# Side-chain replacements in a nanobody designed against a SoFic-like C-terminal domain

A tyrosine on a helix, set among hydrophobic side chains and flanked by glutamates, was the most distinctive residue of the target site. The target was an adenylyltransferase SoFic-like C-terminal domain-containing protein from Bacteroidota, and the binder was a nanobody (VHH) of 123 residues. All structures and outcomes came from computational predictions of the interface, and none was measured.

Target sequence: MLEMIPFTANKGLNLLNQVNGLMQTFTDEVKETLPKVYSKDLIEILFKLPYTKCQYLIDAGLGNPKTVGNYLNELEEAGFLTSEKVEKEKQYLNYKLMEILENS

Starting nanobody sequence: QVQLVETGGGLVQPGGSLRLSCTASGFTIRYYFMNWVRQAPGKGLEWLSGILPNGGYIYYVDSVKGRFTISRDNAKNTLYLQMNSLQPDDTAVYFCARSDWPPPYTVDGLDYWGQGTQVTVSS

Predicted structure:
Amino acid sequence: MLEMIPFTANKGLNLLNQVNGLMQTFTDEVKETLPKVYSKDLIEILFKLPYTKCQYLIDAGLGNPKTVGNYLNELEEAGFLTSEKVEKEKQYLNYKLMEILENS
Amino acid sequence: QVQLVETGGGLVQPGGSLRLSCTASGFTIRYYFMNWVRQAPGKGLEWLSGILPNGGYIYYVDSVKGRFTISRDNAKNTLYLQMNSLQPDDTAVYFCARSDWPPPYTVDGLDYWGQGTQVTVSS
């Protein structure tokens, strides 16, 4: 019983460490390669859920639909995100985050 | 127990074509940037091409752009390289490899590699 509790706590800590490490690396790479797209708020939105839509950025005040759409498309072109159509809406997947969550 | 296995290499005449396949096991390529690299006799490794997890964006070095086409089939867990207009200086061992991030046009971020498949372009 005691061994199970420490093992469970280590799994949760490992997940948090992986997500935090990815967020830092993602931040550093976006700052370097897409400095005009980068903002702290943008990174935080991309890490709140593995899927992002333009509306989330609009609601956060990051720009009008054209501006935030361009941000997400530039992130995809640079390889940080990949998009897919889910139901009627285009969504942008933070695929490295999804891998961490799926494999935890 | 990540494994990548290349197939489809062989001997071809100049101007010919080959299609390489790379089948992955132990992981799903769906969440990885996938790459092709080659090594010519007596030369270093040359990164050639890469493709995003869902196939949205594709990257090539200039020397193969227009002649080679990378593609993926995530359902079959397989990466492809269609090579057209092959010339003798395309002779090399061709490797597939995975990475966490889009390439810097180098091999430095590639963590798992196949054994390679020989392509020989000769008369």
């Amino acid at each position: 019983m005691l061994e199970m509790i420490p093992f469970t706590a280590n799994k949760g800590l490992n997940l948090l460490n992986q997500v935090n490490g990815l967020m830092q690396t993602f931040t550093d790479e976006v700052k370097e390669t897409l400095p005009k797209v980068y903002s702290k708020d943008l990174i935080e939105i991309l890490f709140k859920l593995p899927y992002t839509k333009c509306q989330y950025l609009i609601d956060a005040g990051l720009g009008n639909p054209k501006t935030v759409g361009n941000y997400l498309n530039e992130l995809e072109e640079a390889g940080f995100l990949t998009s897919e159509k889910v139901e009627k809406e285009k969504q942008y997947l933070n695929y490295k985050l999804m891998e961490i969550l799926e494999n935890s | 127990q990540v494994q990548l296995v290349e197939t489809g290499g062989g001997l071809v005449q100049p101007g010919g074509s080959l299609r390489l396949s790379c089948t992955a096991s132990g992981f799903t390529i769906r969440y990885y940037f996938m790459n092709w690299v080659r090594q010519a006799p007596g030369k270093g490794l040359e990164w050639l091409s890469g493709i995003l997890p869902n196939g949205g964006y594709i990257y090539y070095v200039d020397s193969v752009k227009g002649r080679f086409t990378i593609s993926r089939d995530n359902a079959k867990n397989t990466l492809y390289l269609q090579m057209n207009s092959l010339q003798p200086d395309d002779t090399a061992v061709y490797f597939c490899a995975r990475s966490d991030w889009p390439p810097p046009y180098t091999v430095d971020g590639l963590d798992y590699w196949g054994q390679g498949t020989q392509v020989t372009v000769s008369s």

Residues were numbered sequentially along each chain, without an antibody numbering scheme. Each trial made one or more replacements in the parent sequence, meaning the best nanobody up to that point, and was compared with it.

Trial 1. P104R replaced a proline in CDR3 of the starting nanobody, which had no reliable placement on the target and so no assignable contacts. The predicted verdict on P104R was greatly improved binding, and the variant became the parent sequence. R104 formed a salt bridge with target E29. A long, positively charged side chain probably helped anchor the loop on this acidic surface, although removing the proline may also have freed the backbone.

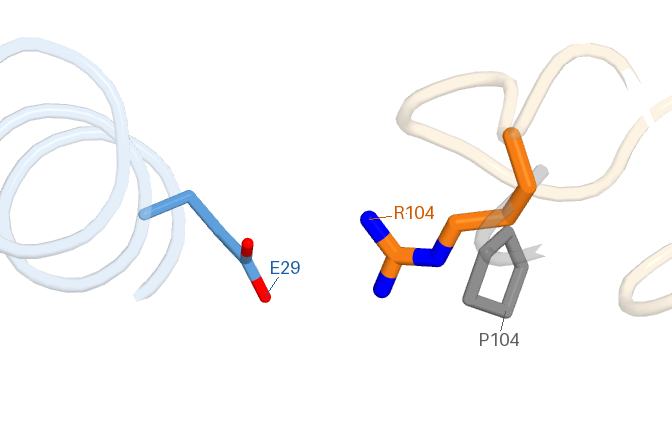
P104R beside target E29, with the old side chain in gray, the new one in orange and the target residue in blue. Here and below, any dashes link polar atoms that lie close in one sampled model; the discussion ignores those that don't recur across predictions.

Trial 2. Y32H changed a CDR1 tyrosine that lay against target E99 and hydrogen-bonded to it. Carrying Y32H, the binder was expected to attach less firmly, and the parent sequence was kept. H32 preserved both interactions, but contacts shifted elsewhere. Among these changes, binder D100 gained a salt bridge with target K96, while binder W101 and P102 lost their packing on target Y95 and E29, respectively. The cost may have come from this disturbance of CDR3.

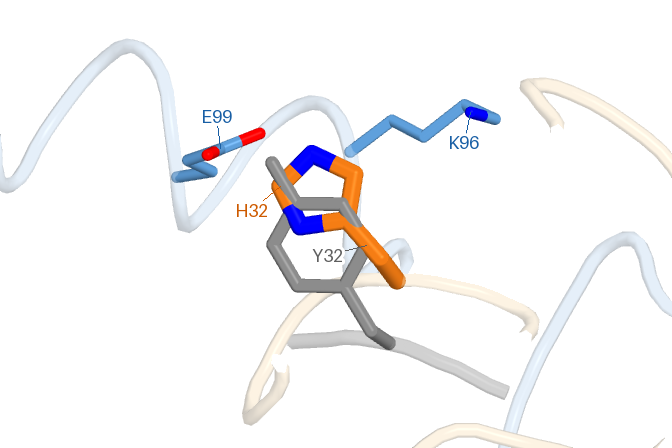
Y32H with target K96 and E99.

Trial 3. Y31K replaced the neighboring CDR1 tyrosine, which rested on target Y95, M98 and E99 and hydrogen-bonded to E102. With this replacement, modelled binding was far poorer, and Y31 was retained. The nanobody could no longer be placed reliably. Although lysine complemented the nearby glutamates in charge, it apparently could not substitute for a broad aromatic ring.

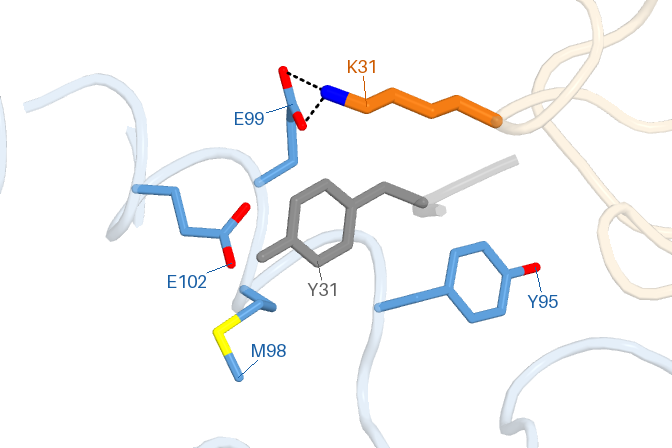
Y31K with target Y95, M98, E99 and E102.

Trial 4. Y31E put an acidic residue in place of the same tyrosine, which touched target Y95, M98, E99 and E102. The replacement sharply lowered predicted affinity and was not kept. No dependable binding arrangement emerged. Repulsion from the target glutamates may have contributed, but the similar result with lysine pointed to loss of the tyrosine as the common cause.

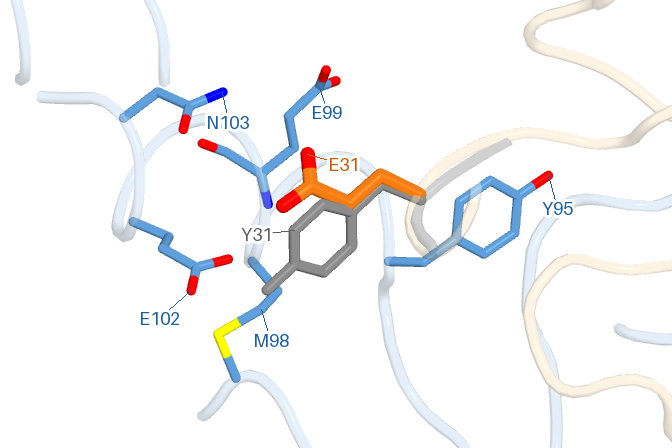
Y31E, laid onto the pose of the parent sequence, with target Y95, M98, E99, E102 and N103.

Trial 5. Y31G/P103L removed the side chain that spanned target Y95, M98, E99 and E102, and also replaced a CDR3 proline resting on target G79. The variant showed a large loss of predicted affinity and was set aside. Its position on the target was uncertain. The missing tyrosine was a plausible cause, given the preceding trials, but the effect of P103L could not be separated from it.

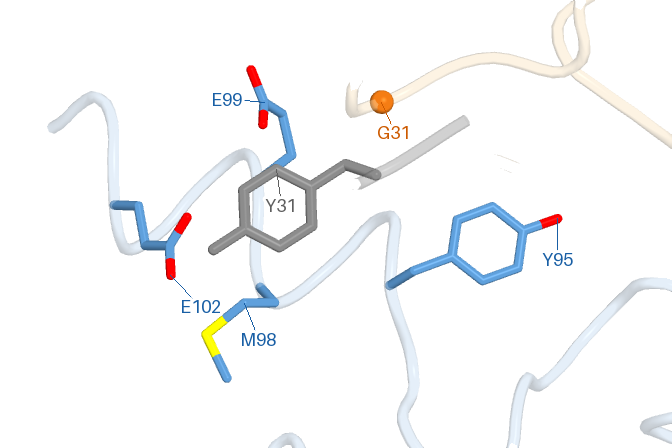
Y31G with target Y95, M98, E99 and E102.

Trial 6. L52W/Y59N altered CDR2, where L52 lay against target E76 and T82 and Y59 hydrogen-bonded to the backbone of target E77. The computed verdict was greatly reduced binding, so the parent sequence stood. The model gave no trustworthy placement. Tryptophan may have been too bulky for the leucine's space, or the tyrosine's hydrogen bond may have been needed; this trial alone could not tell.

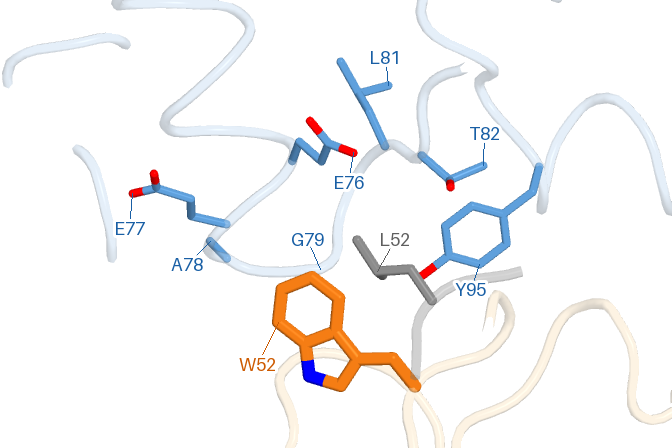
L52W with target residues including E76, G79, T82 and Y95.

Trial 7. Y32L placed a nonpolar side chain where tyrosine had packed against and hydrogen-bonded to target E99. Carrying Y32L, the binder was predicted to attach much less firmly, and the replacement was dropped. L32 only grazed E99, and binder W101 and P102 again lost their packing on target Y95 and E29. Unlike histidine, leucine could not hydrogen-bond through its side chain, which probably explained the larger penalty.

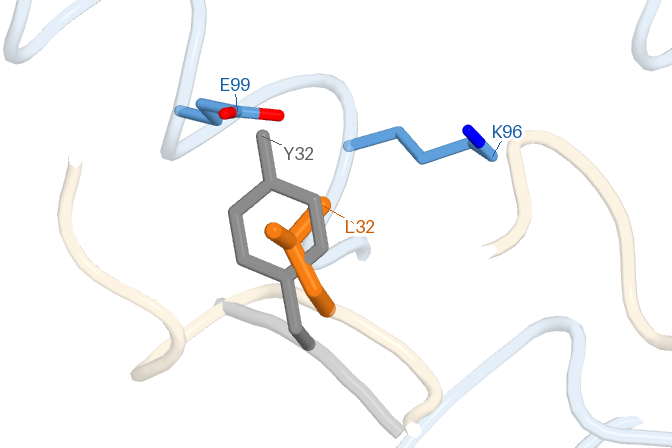
Y32L with target K96 and E99.

Trial 8. Y32K exchanged the same tyrosine, the partner of target E99, for a basic residue. With Y32K made, binding was expected to be poorer, and Y32 stayed. K32 formed a salt bridge with E99, yet the CDR3 contacts lost with histidine and leucine were lost here too. Together, these variants suggested that a polar bond to E99 limited the damage, while the tyrosine also helped keep CDR3 seated.

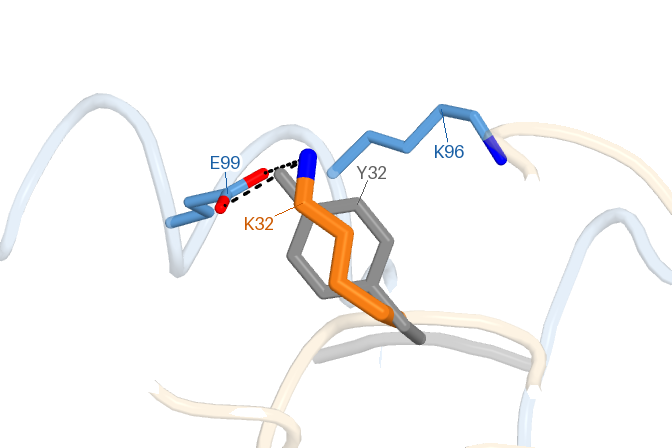
Y32K with target K96 and E99.

Trial 9. Y59N, on its own, shortened the CDR2 side chain that hydrogen-bonded to the backbone of target E77. It left predicted affinity about the same and was not carried forward. N59 made no persistent contact with the target, so the hydrogen bond appeared dispensable. By inference, L52W was the main cause of the loss in trial 6.

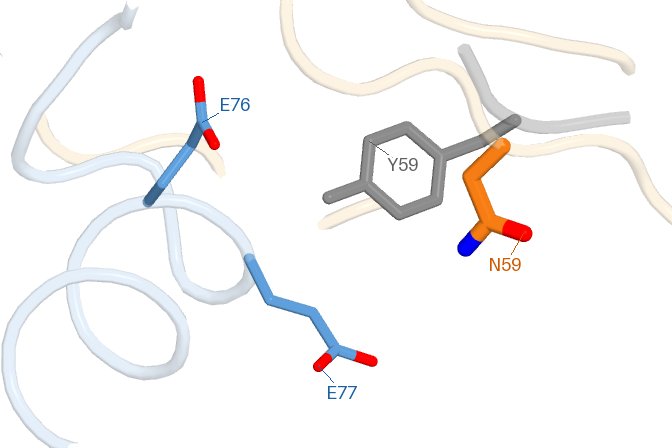
Y59N with target E76 and E77.

Trial 10. Y105R replaced a CDR3 tyrosine that hydrogen-bonded to the backbone of target E77 and G79 and lay against A78. The variant showed a gain in predicted affinity and became the parent sequence. R105 only brushed E77 and A78, while binder L52 gained packing on target G79. These contacts did not readily explain the gain, though added positive charge near target E76 and E77 may have helped.

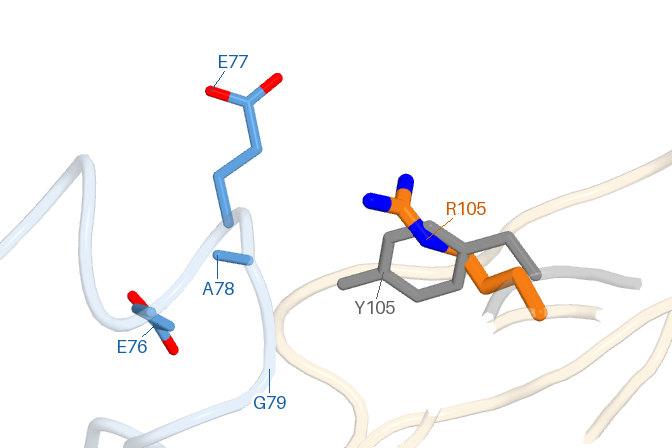
Y105R with target E76, E77, A78 and G79.

Trial 11. N54D changed a CDR2 asparagine that sat against target T82, bonded to it through its own backbone, and hydrogen-bonded to the backbone of target S83. The predicted verdict was reduced binding, and N54 was retained. D54 made only marginal contact with either residue. Aspartate is similar in size but lacks the amide's hydrogen-bond donor, and its charge was probably unfavorable near target E84.

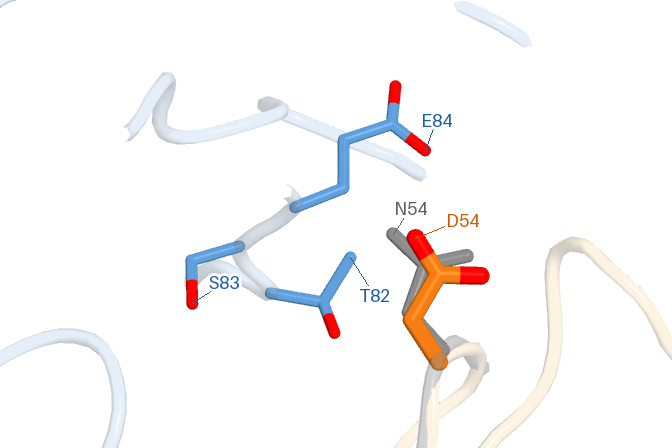
N54D with target T82, S83 and E84.

Trial 12. Y31H put a smaller ring in place of the tyrosine, which now covered target L93, Y95, M98, E99 and E102 and hydrogen-bonded to E102. Carrying Y31H, the binder was expected to attach far less firmly, and the parent sequence was unchanged. H31 kept the hydrogen bond but packed only against E99. Binder P53 also lost its packing on target T82, and N54 its backbone bond to it. The breadth of the tyrosine's packing therefore seemed important, since the hydrogen bond did not suffice.

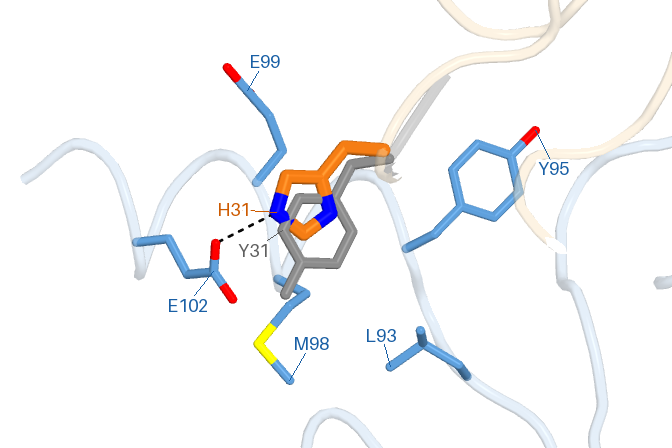
Y31H with target L93, Y95, M98, E99 and E102.

Trial 13. P53V replaced a CDR2 proline nestled against target T82 and Y95. It lowered computed affinity substantially and was not adopted. V53 kept contact with Y95 alone, binder L52 came away from target E76 and G79, and binder N54 lost its backbone bond to T82. The proline's constrained backbone probably held both neighbors in position.

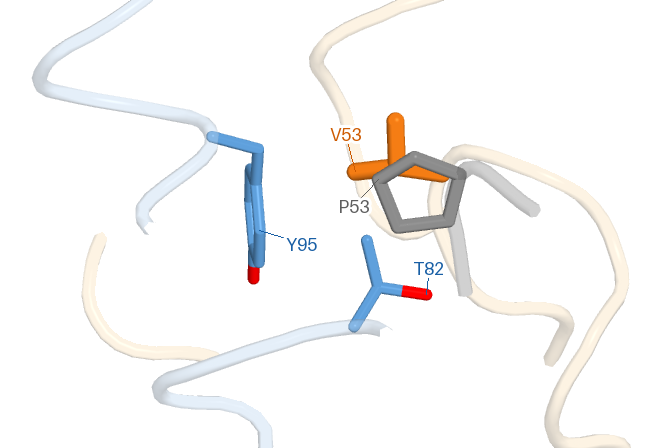
P53V with target T82 and Y95.

Trial 14. P53H introduced a larger, polar ring where that proline met target T82 and Y95. With P53H made, binding was predicted to be far poorer, and P53 again remained. No reliable complex was obtained. Histidine presumably gave up the same backbone constraint as valine and may also have crowded the site.

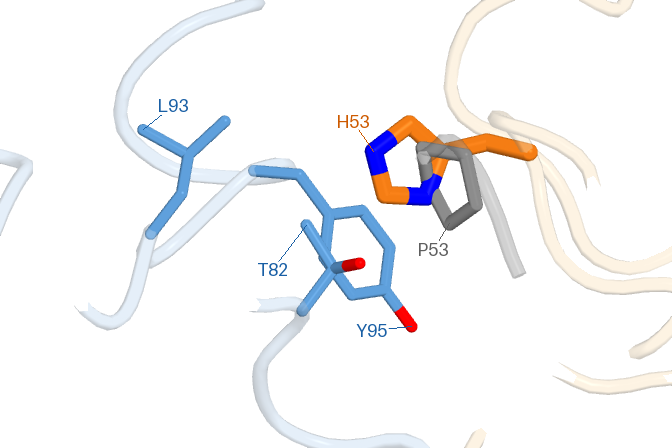
P53H with target T82, L93 and Y95.

Trial 15. P53I/P102F replaced both the proline on target T82 and Y95 and a CDR3 proline on target E29 and F80. The variant showed a large loss of predicted affinity and was discarded. Its binding orientation was unresolved. The result matched the other replacements of P53, so it established little about P102F itself.

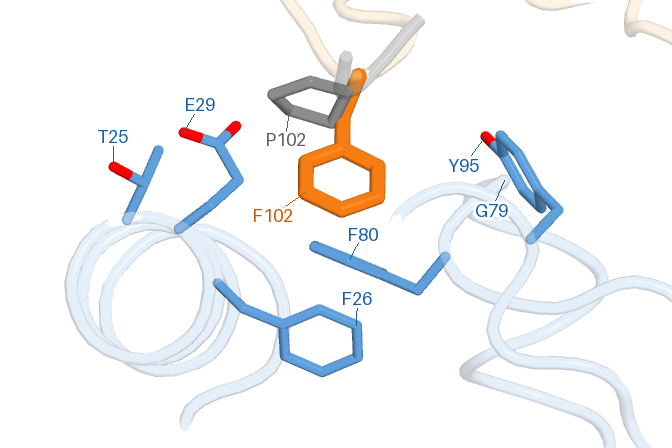
P102F with target T25, F26, E29, G79, F80 and Y95.

Trial 16. L52I/I58T changed two CDR2 residues, of which L52 lay against target E76 and G79 and I58 had no lasting target contact. The modelled verdict was improved binding, and both replacements entered the parent sequence. I52 packed against E76 alone, and T58 likewise made no lasting contact as I58 had made none. Binder N54 gained a hydrogen bond to target E76, while binder Y31 lost its packing on target Y95. A small adjustment of CDR2 may have allowed the new bond, but neither replacement could be credited individually.

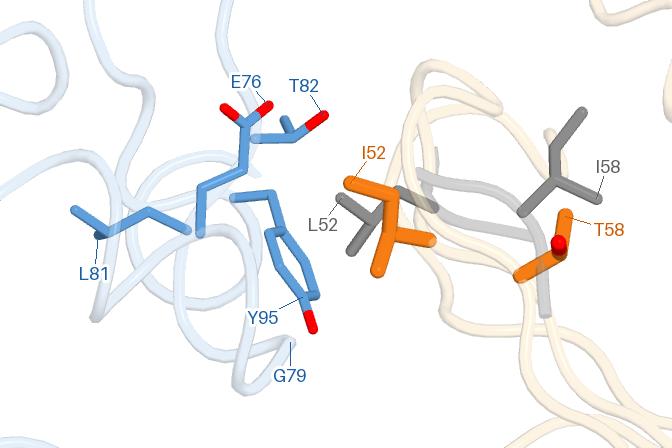
L52I/I58T with target E76, G79, L81, T82 and Y95.

Trial 17. N54T/W101Y replaced the asparagine that hydrogen-bonded to target E76, T82 and S83, together with a CDR3 tryptophan lodged among target L22, T25, F26, E29, F80, Y95 and K96. The pair greatly lowered predicted affinity and was not kept. The nanobody had no well-defined placement. Threonine may have been too short to maintain the hydrogen bonds and tyrosine too small to fill the tryptophan's space, but their effects were not separated.

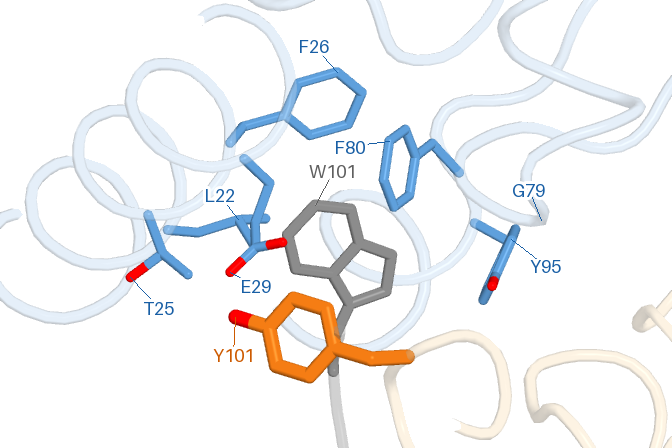
W101Y, laid onto the pose of the parent sequence, with target L22, T25, F26, E29, G79, F80 and Y95.

The best design overall came from trial 16 and carried L52I/I58T/P104R/Y105R. Its predicted binding was far better than that of the starting nanobody, and its interface was modelled with confidence.

Final nanobody sequence: QVQLVETGGGLVQPGGSLRLSCTASGFTIRYYFMNWVRQAPGKGLEWLSGIIPNGGYTYYVDSVKGRFTISRDNAKNTLYLQMNSLQPDDTAVYFCARSDWPPRRTVDGLDYWGQGTQVTVSS

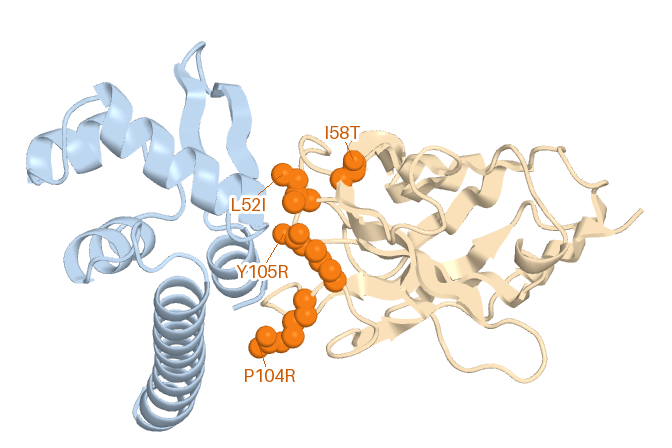
The whole final complex, with the target in pale blue, the binder in pale orange and the side chains that differ from the start as orange spheres.

Against this target, the predictions favored aromatic packing supported by positive charge in CDR3. Binder W101 occupied the largely hydrophobic patch around target L22, F26, F80 and Y95, although it was never replaced alone. Tyrosine was preferred to every alternative tried at binder positions 31 and 32, where it combined ring packing with hydrogen bonds to target E102 and E99, respectively. Arginine was favored at position 104, which paired with target E29, and at position 105, which hydrogen-bonded to the backbone of target A78 in the final design.

In CDR2, the predictions favored a medium-sized aliphatic residue at position 52, proline at 53, and asparagine at 54 to bond with target E76, T82 and S83. Positions 58 and 59 appeared more tolerant. The changes to avoid, according to the predictions, were a bulky ring at 52, loss of the proline at 53, an acid at 54, and lysine in place of either CDR1 tyrosine. On this acidic site, positive charge appeared to help in CDR3 but did not make up for lost aromatic packing in CDR1.